Sequential substitutions in a minibinder against a Bet v I/Major latex protein domain-containing protein from Araceae

The target was a Bet v I/Major latex protein domain-containing protein from Araceae; the sequence shown may be one domain of it.

Target sequence: MPIFTEEFTSKVAPSKLFQAGAVDSHNLIPKLMPEAVSSATLLVGDGGVGTVKLFKFTDVVPYDSLKERVELLDKENLEYTHSWIEGGLLGAKLQSATYNIKIHPGADGGSVIKITVDYQPKPGAELTEADINADKEESYGVFQAVEAYLLANPGVYAA

Starting binder sequence, the first reference: SDELLAEIRFLERMQAIFDDLVEGQLEELKAAKKNGASPELIDRIRAILRALLSVRRPIFFALMIARAEYRRRRSSGRRRSRRRRR

Structure prediction before any mutation:
């Protein structure tokens, strides 16, 4: 099963990145990336474990929507896990996908962000290197957007 | 400073240019889908959109940061002024 890990560093404090980029992602991402994400809403839950987030996309993205379920939200260890339950590459190439985000303290009050993705391809399907790289690029784009927003607005998501 | 404001104006112009380019490609994509264009053509238009957005995103982020810095300098200046009057 393909598993990959990405690591990013940031000068933004761990708790801010966690709250903005993971916990509150459905509010922030459509605001920051309206050219790709037209809306994000909670279908079930209030943001905690079991919450289902529906992201709807513009025509820039080759699929209409993605439903994510929150599997783990650990504020103490700054760890967040979500899984794709509908849409995106599900049905075409994937049987499932699970994202784990773990944020550690970095230099000078900053952060080290580790994202681990576990893909389960459908029988007979294979993820190409291009598929994985596109997903990595999107994850990095989201991280850059959230980081820029937090740097520009130091009072938001304050601890 | 004059330099920071000049940077903001430059980034605003660049953002406007790329907003127009992205909008044009989105209209082309919409027309291609309506006309039953080949998957190859649709993929090519999406590749152009990805390339345009890869340039637009850093412009958007730099502008957001520059504007926040401009506001911060104005706020700091007002606070320092009030402190001197006391």
């Amino acid at each position: 099963m393909p598993i990959f890990t990405e690591e990013f560093t940031s000068k933004v404090a761990p708790s801010k990145l966690f709250q903005a980029g993971a916990v509150d992602s459905h509010n922030l991402i459509p605001k920051l990336m309206p050219e790709a994400v037209s809306s994000a809403t909670l279908l079930v839950g209030d943001g905690g474990v079991g919450t289902v987030k529906l992201f709807k996309f513009t025509d820039v993205v080759p699929y209409d929507s993605l439903k994510e379920r929150v599997e783990l939200l650990d504020k103490e260890n700054l760890e967040y896990t979500h899984s794709w339950i509908e849409g995106g590459l599900l049905g075409a190439k994937l049987q499932s996908a699970t994202y784990n985000i773990k944020i550690h303290p970095g230099a000078d009050g900053g952060s080290v962000i580790k994202i681990t993705v576990d893909y389960q391809p459908k029988p007979g399907a294979e993820l190409t290197e291009a598929d994985i790289n596109a997903d990595k690029e999107e994850s990095y784009g989201v991280f850059q957007a959230v980081e820029a927003y937090l740097l520009a607005n130091p009072g938001v998501y304050a601890a | 400073s004059d330099e920071l404001l000049a940077e903001i104006r430059f980034l605003e112009r660049m953002q406007a240019i790329f907003d127009d380019l992205v909008e044009g490609q989105l209209e082309e994509l919409k027309a291609a889908k309506k006309n039953g264009a080949s998957p190859e053509l649709i993929d090519r238009i999406r590749a152009i959109l990805r390339a345009l957005l890869s340039v637009r995103r850093p412009i958007f982020f730099a502008l957001m940061i520059a504007r926040a810095e401009y506001r911060r300098r104005r706020s700091s200046g007002r606070r320092r002024s009030r402190r001197r009057r006391r």

All structures and binding outcomes described here were computed, not measured.

1. The first mutant was p.Leu29Asp+p.Lys33His+p.Phe60Leu. In the reference, Leu29 and Lys33 lay on binder helix 1 and both met target Asp59, Leu29 by packing and Lys33 through a salt bridge. Phe60, on helix 2, made only marginal contact with target Leu32. The mutant came out behind in the prediction, and the reference was kept. Its placement on the target was too uncertain for new contacts to be read. Asp29 would set a negative charge near Asp59, so repulsion may have contributed, although the three substitutions were not separated.

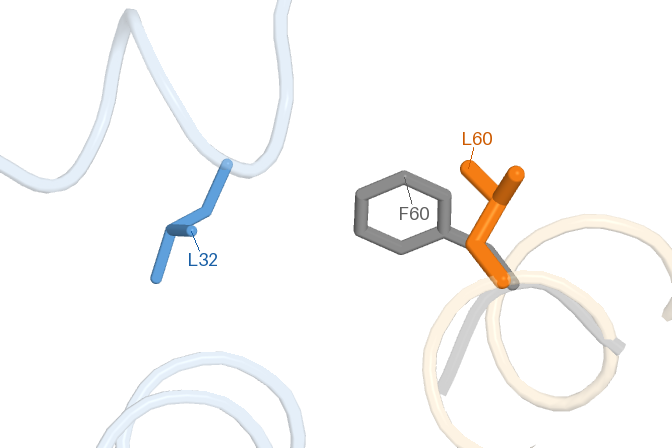
Close-up of p.Phe60Leu laid onto the reference pose, with the old side chain in gray, the new one in orange and target Leu32 in blue. Each close-up shows one of several predicted models, with close polar atoms joined by dashes; the text goes by what most predictions agree on, which may be fewer bonds.

2. The next mutant, p.Lys33Arg+p.Arg46Val+p.Leu53Ile, again altered the Lys33 salt bridge to Asp59. On helix 2, Arg46 hydrogen-bonded through its side chain to the backbone of Asp59 and packed against Pro62, while Leu53 packed against Glu35 and Val60. The combination was a poorer predicted binder, so the reference stood. No dependable contacts could be assigned. Arg33 preserved the positive charge, whereas Val46 removed one near Asp59; that loss may have mattered, but the substitutions were tested only together.

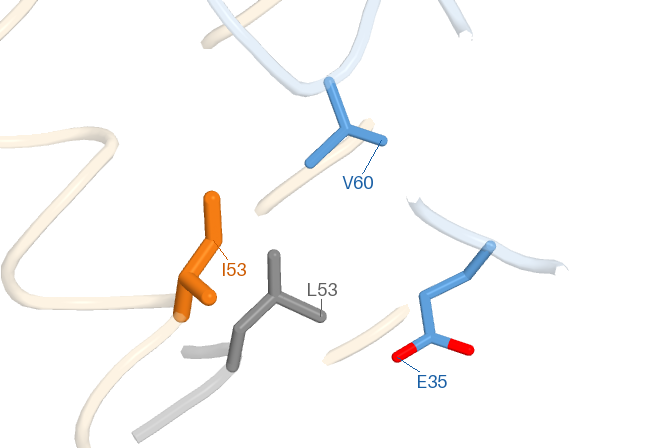
Close-up of p.Leu53Ile with target Glu35 and Val60.

3. A single substitution, p.Phe61Glu, followed on helix 2. Phe61 had packed against Gln144, Ala145 and Ala148 on a target helix. The modelled interface deteriorated, and Phe61 was retained. The position of Glu61 could not be assigned with confidence. Exchanging an aromatic side chain for a charged one beside two alanines probably cost nonpolar contact in this background.

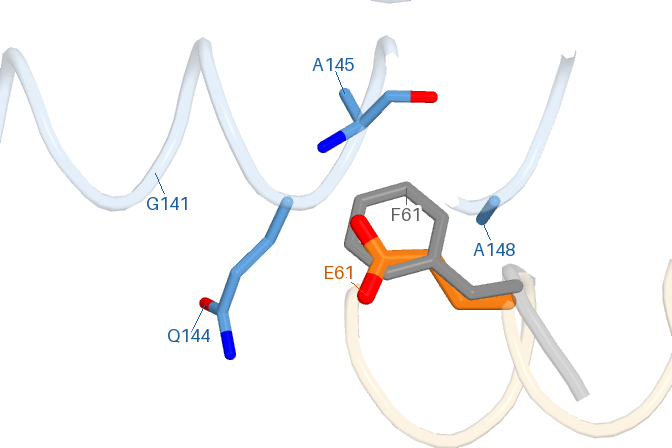
Close-up of p.Phe61Glu with target Gly141, Gln144, Ala145 and Ala148.

4. The mutant p.Lys33Tyr+p.Met64Ile affected both binder helices. Lys33 supplied the salt bridge to Asp59, and Met64 packed against target Tyr149 and Ala152. Together the substitutions were expected to hurt, and neither was carried forward. The model left their new contacts unresolved. Tyr33 lacks the positive charge of lysine, a plausible contributor, but the share due to Ile64 is unknown.

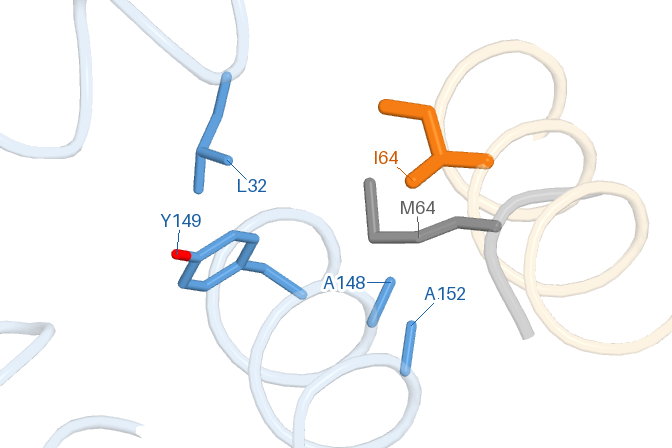
Close-up of p.Met64Ile with target Leu32, Ala148, Tyr149 and Ala152.

5. Position 61 was then tested with p.Phe61Leu, replacing the same Phe61 that packed against Gln144, Ala145 and Ala148. The prediction was essentially unchanged, and the reference kept Phe61. Leu61 packed against the same three target residues. Both side chains are nonpolar, which probably explains why the exchange was tolerated.

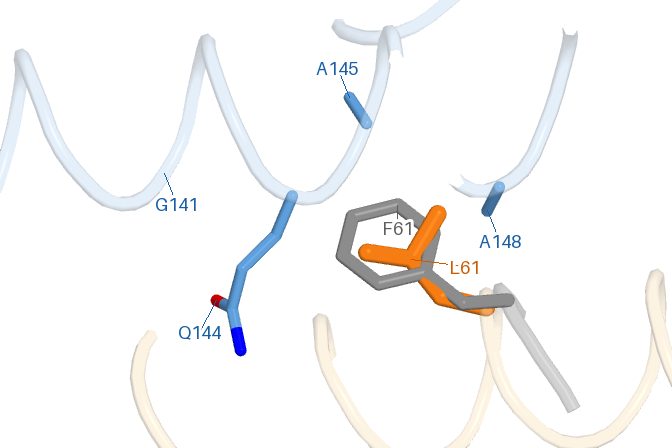
Close-up of p.Phe61Leu with target Gly141, Gln144, Ala145 and Ala148.

6. Three contacting residues changed in p.Leu29Asn+p.Arg46Trp+p.Met64Tyr. Leu29 packed against Asp59; Arg46 hydrogen-bonded to the Asp59 backbone and packed against Pro62; Met64 packed against Tyr149 and Ala152. This mutant was the poorer predicted binder, leaving the reference unaltered. Its contacts remained uncertain. Trp46 lacks arginine's positive charge, which may have weakened the region around Asp59, but no single substitution can be held responsible.

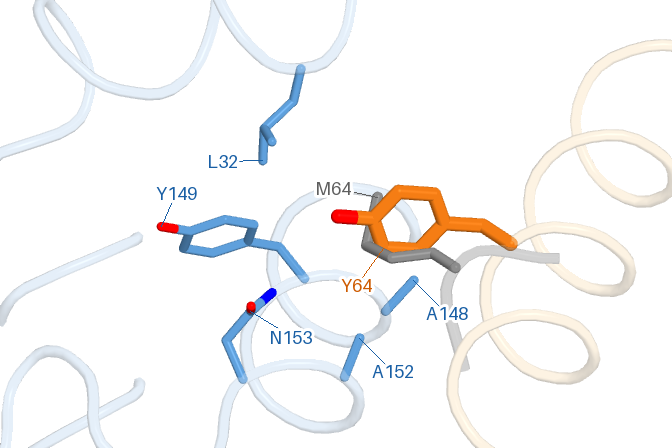
Close-up of p.Met64Tyr with target Leu32, Ala148, Tyr149, Ala152 and Asn153.

7. In p.Phe61His, the substitution again fell at the residue facing Gln144, Ala145 and Ala148. The mutant came out behind in the prediction and was not adopted. No reliable arrangement emerged for His61. Histidine is aromatic but more polar than phenylalanine, so it was probably less suited to the nonpolar alanine surface.

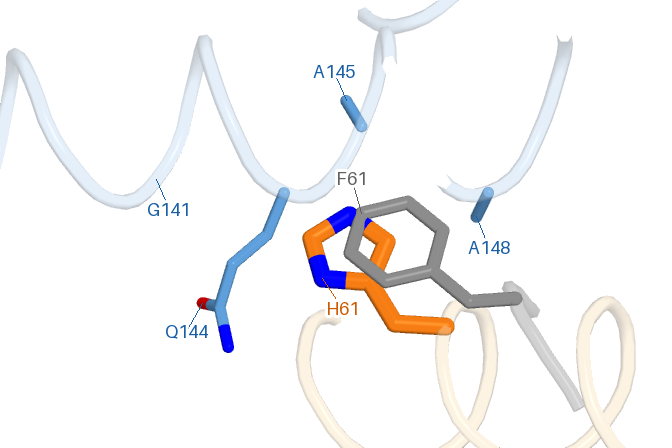
Close-up of p.Phe61His with target Gly141, Gln144, Ala145 and Ala148.

8. The mutant p.Leu29Phe+p.Ile65Val paired a helix 1 residue that packed against Asp59 with a helix 2 residue that packed against Ala148. The modelled interface improved, and both substitutions entered the reference. Phe29 and Val65 kept those contacts. Elsewhere, Arg46 gained packing against Val60, and Arg50 gained both packing against Val60 and a side-chain hydrogen bond to its backbone; Phe61 lost contact with Gln144. The added contacts with Val60 may account for the gain, but the two substitutions were not tested apart.

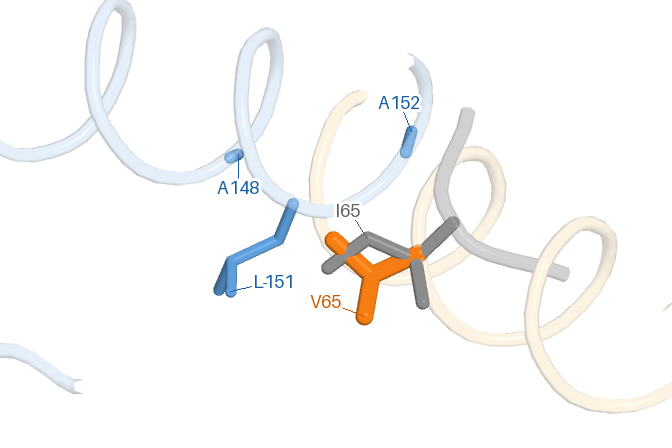
Close-up of p.Ile65Val with target Ala148, Leu151 and Ala152.

9. Against this updated reference came p.Leu4Ile+p.Phe29Tyr+p.Leu41Glu. Phe29 packed against Asp59, while Leu4 on helix 1 and Leu41 on helix 2 had no steady target contact. The mutant was a far poorer predicted binder, and Phe29 stayed in the reference with both leucines. New contacts could not be established. The known contacts do not explain so large a loss, and the three effects remain entangled.

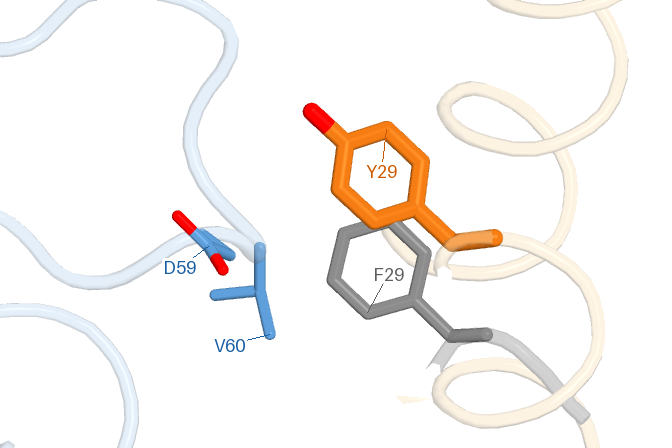
Close-up of p.Phe29Tyr with target Asp59 and Val60.

10. The mutant p.Ile45Thr+p.Phe61Glu+p.Arg85Gly combined two helix 2 substitutions with one in the C-terminal loop. Phe61 now packed against Leu32, Ala145 and Ala148; Ile45 and Arg85 had no steady target contact. The mutant came out ahead in the prediction, and all three substitutions were carried forward. Glu61 still packed against Ala145 and Ala148 but not Leu32, while Met64 gained contact with Ala148. These contacts do not clearly explain the gain. Glu61 alone had hurt in the starting background, so it cannot be credited here.

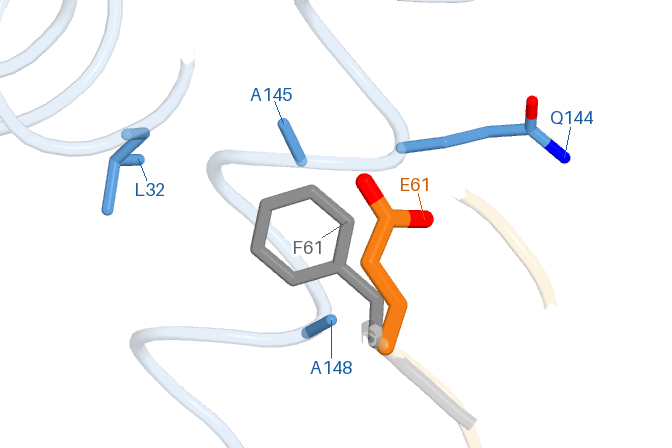
Close-up of p.Phe61Glu with target Leu32, Gln144, Ala145 and Ala148.

11. Two helix 2 positions changed in p.Arg50Tyr+p.Ser54Lys. Arg50 hydrogen-bonded to the Val60 backbone, packed against Val60 and Pro62, and formed a salt bridge with Glu138; Ser54 had no steady target contact. The mutant was predicted to bind about as well as the reference, which was left unchanged. Tyr50 packed against Val61 and hydrogen-bonded to Glu138, Lys54 formed salt bridges with Glu137 and Glu138, and Val65 gained Leu151. The positive charge of Lys54 may have offset the loss of arginine's.

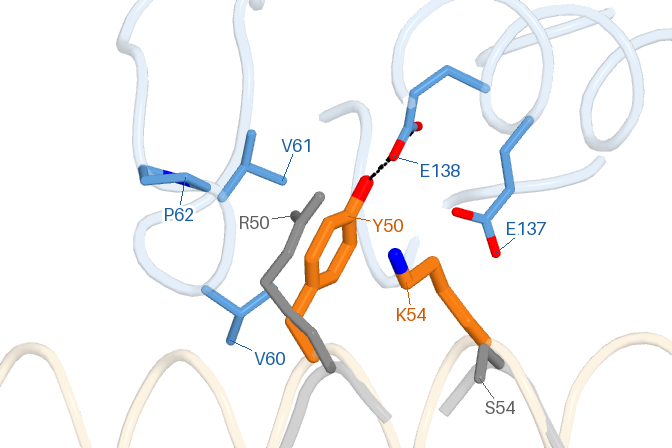
Close-up of p.Arg50Tyr+p.Ser54Lys with target Val60, Val61, Pro62, Glu137 and Glu138.

12. The substitution p.Arg50Tyr was next made alone, with Ser54 in place. It removed the same arginine contacts with Val60, Pro62 and Glu138. It was expected to hurt badly, and Arg50 was kept. Tyr50 had no trustworthy placement. Without Lys54, nothing replaced the positive charge lost near Glu138, a likely reason for the difference from the preceding double mutant.

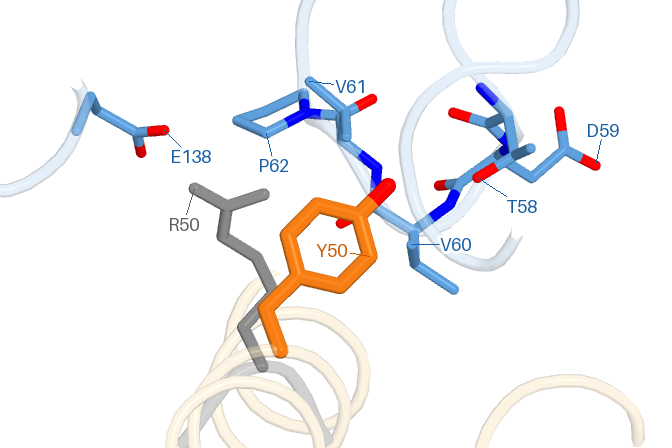
Close-up of p.Arg50Tyr laid onto the reference pose, with target Thr58, Asp59, Val60, Val61, Pro62 and Glu138.

13. On helix 1, p.Phe29Tyr+p.Lys30Glu replaced Phe29, which packed against Asp59, and Lys30, which had no steady target contact. The modelled interface deteriorated sharply, and the reference was retained. Contacts for the new side chains were indeterminate. Tyr29 was common to this mutant and an earlier, similarly poor one, which casts doubt on it, but neither test isolated its effect.

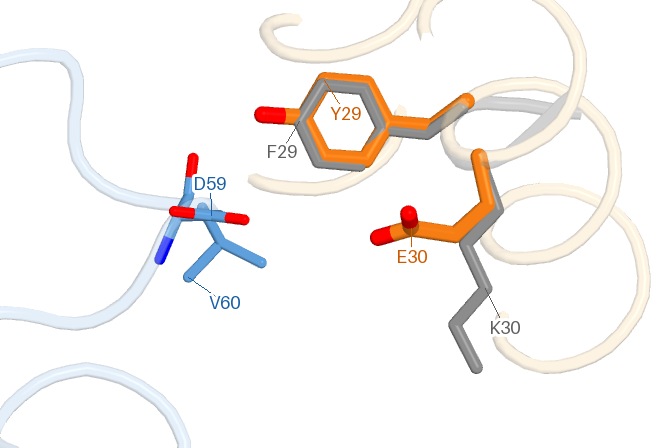
Close-up of p.Phe29Tyr+p.Lys30Glu laid onto the reference pose, with target Asp59 and Val60.

14. The single substitution p.Leu53Val addressed a helix 2 residue packed against Glu35 and Val60. The mutant fell far behind in the prediction, so Leu53 remained. Where Val53 would rest could not be determined. Valine is smaller than leucine, and the lost nonpolar bulk probably weakened packing.

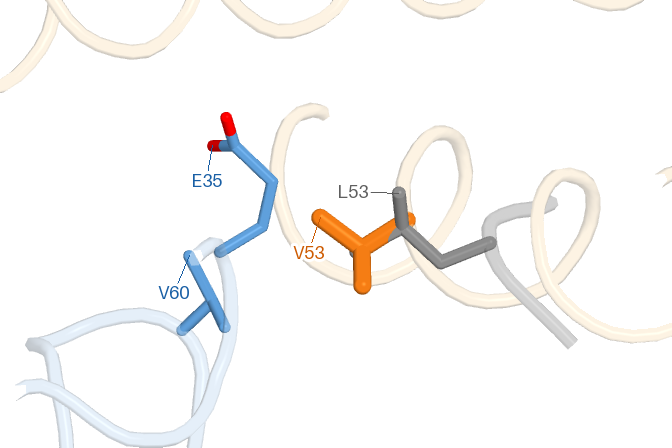
Close-up of p.Leu53Val with target Glu35 and Val60.

15. The substitution p.Ser54Lys was made alone, with Arg50 intact. Ser54 still had no steady target contact. The mutant was a better predicted binder, and Lys54 joined the reference. It formed a salt bridge with Glu138; Arg50 gained packing against Val61 but lost its hydrogen bond to the Val60 backbone, and Val65 gained Leu151. Opposite charges on Lys54 and Glu138 probably favored the change.

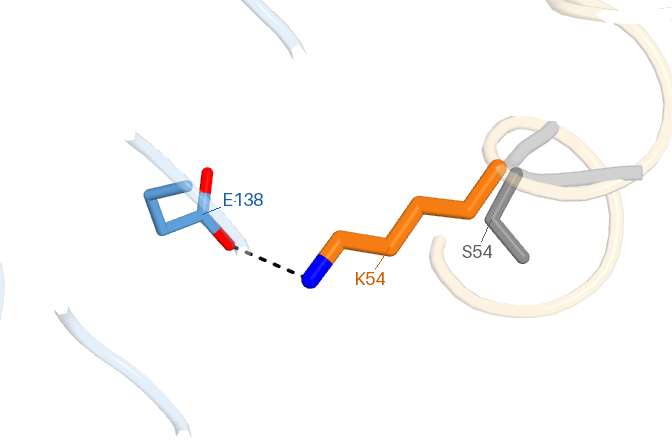
Close-up of p.Ser54Lys with target Glu138.

This last mutant was the best design overall and was predicted to be far better than the starting one. It carried Phe29, Thr45, Lys54, Glu61, Val65 and Gly85.

Final binder sequence: SDELLAEIRFLERMQAIFDDLVEGQLEEFKAAKKNGASPELIDRTRAILRALLKVRRPIFEALMVARAEYRRRRSSGRRRSRRRGR

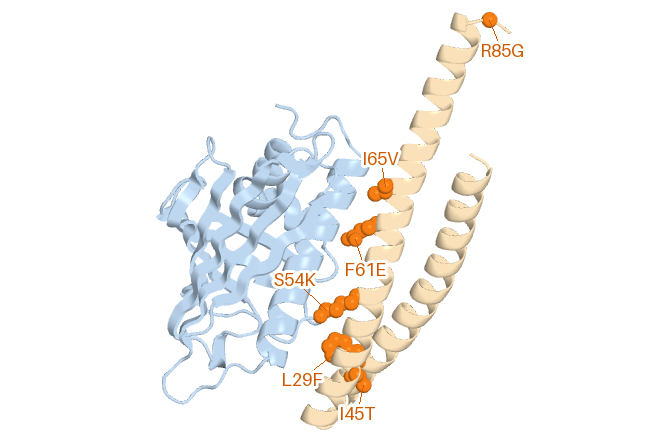
The whole final complex, with the target in pale blue, the binder in pale orange and the side chains that differ from the start as orange spheres.

For this target, the predictions favor a binder that joins positive charge to nonpolar packing. Around target Asp59 to Pro62 and Glu138, the clearest evidence supports Arg50, Leu53 and Lys54: tyrosine at 50 was costly unless Lys54 accompanied it, valine at 53 was costly, and lysine at 54 helped on its own. Lys33 and Arg46 also appear worth keeping, though their replacements were tested only in combinations. At position 29, phenylalanine belonged to an improved pair, while combinations with aspartate, asparagine or tyrosine fared worse. Along the target helix bearing Ala145, Ala148 and Ala152, Met64 and Val65 supply nonpolar contact, but their individual effects remain unresolved. Position 61 depends on context: leucine matched phenylalanine and histidine hurt, while glutamate hurt alone yet was part of a later improved triple. Leu49, Arg57 and Ala68 also contact the target in the final model but were never varied. The main things to avoid are removing positive charge near Glu138 without replacing it and trimming Leu53.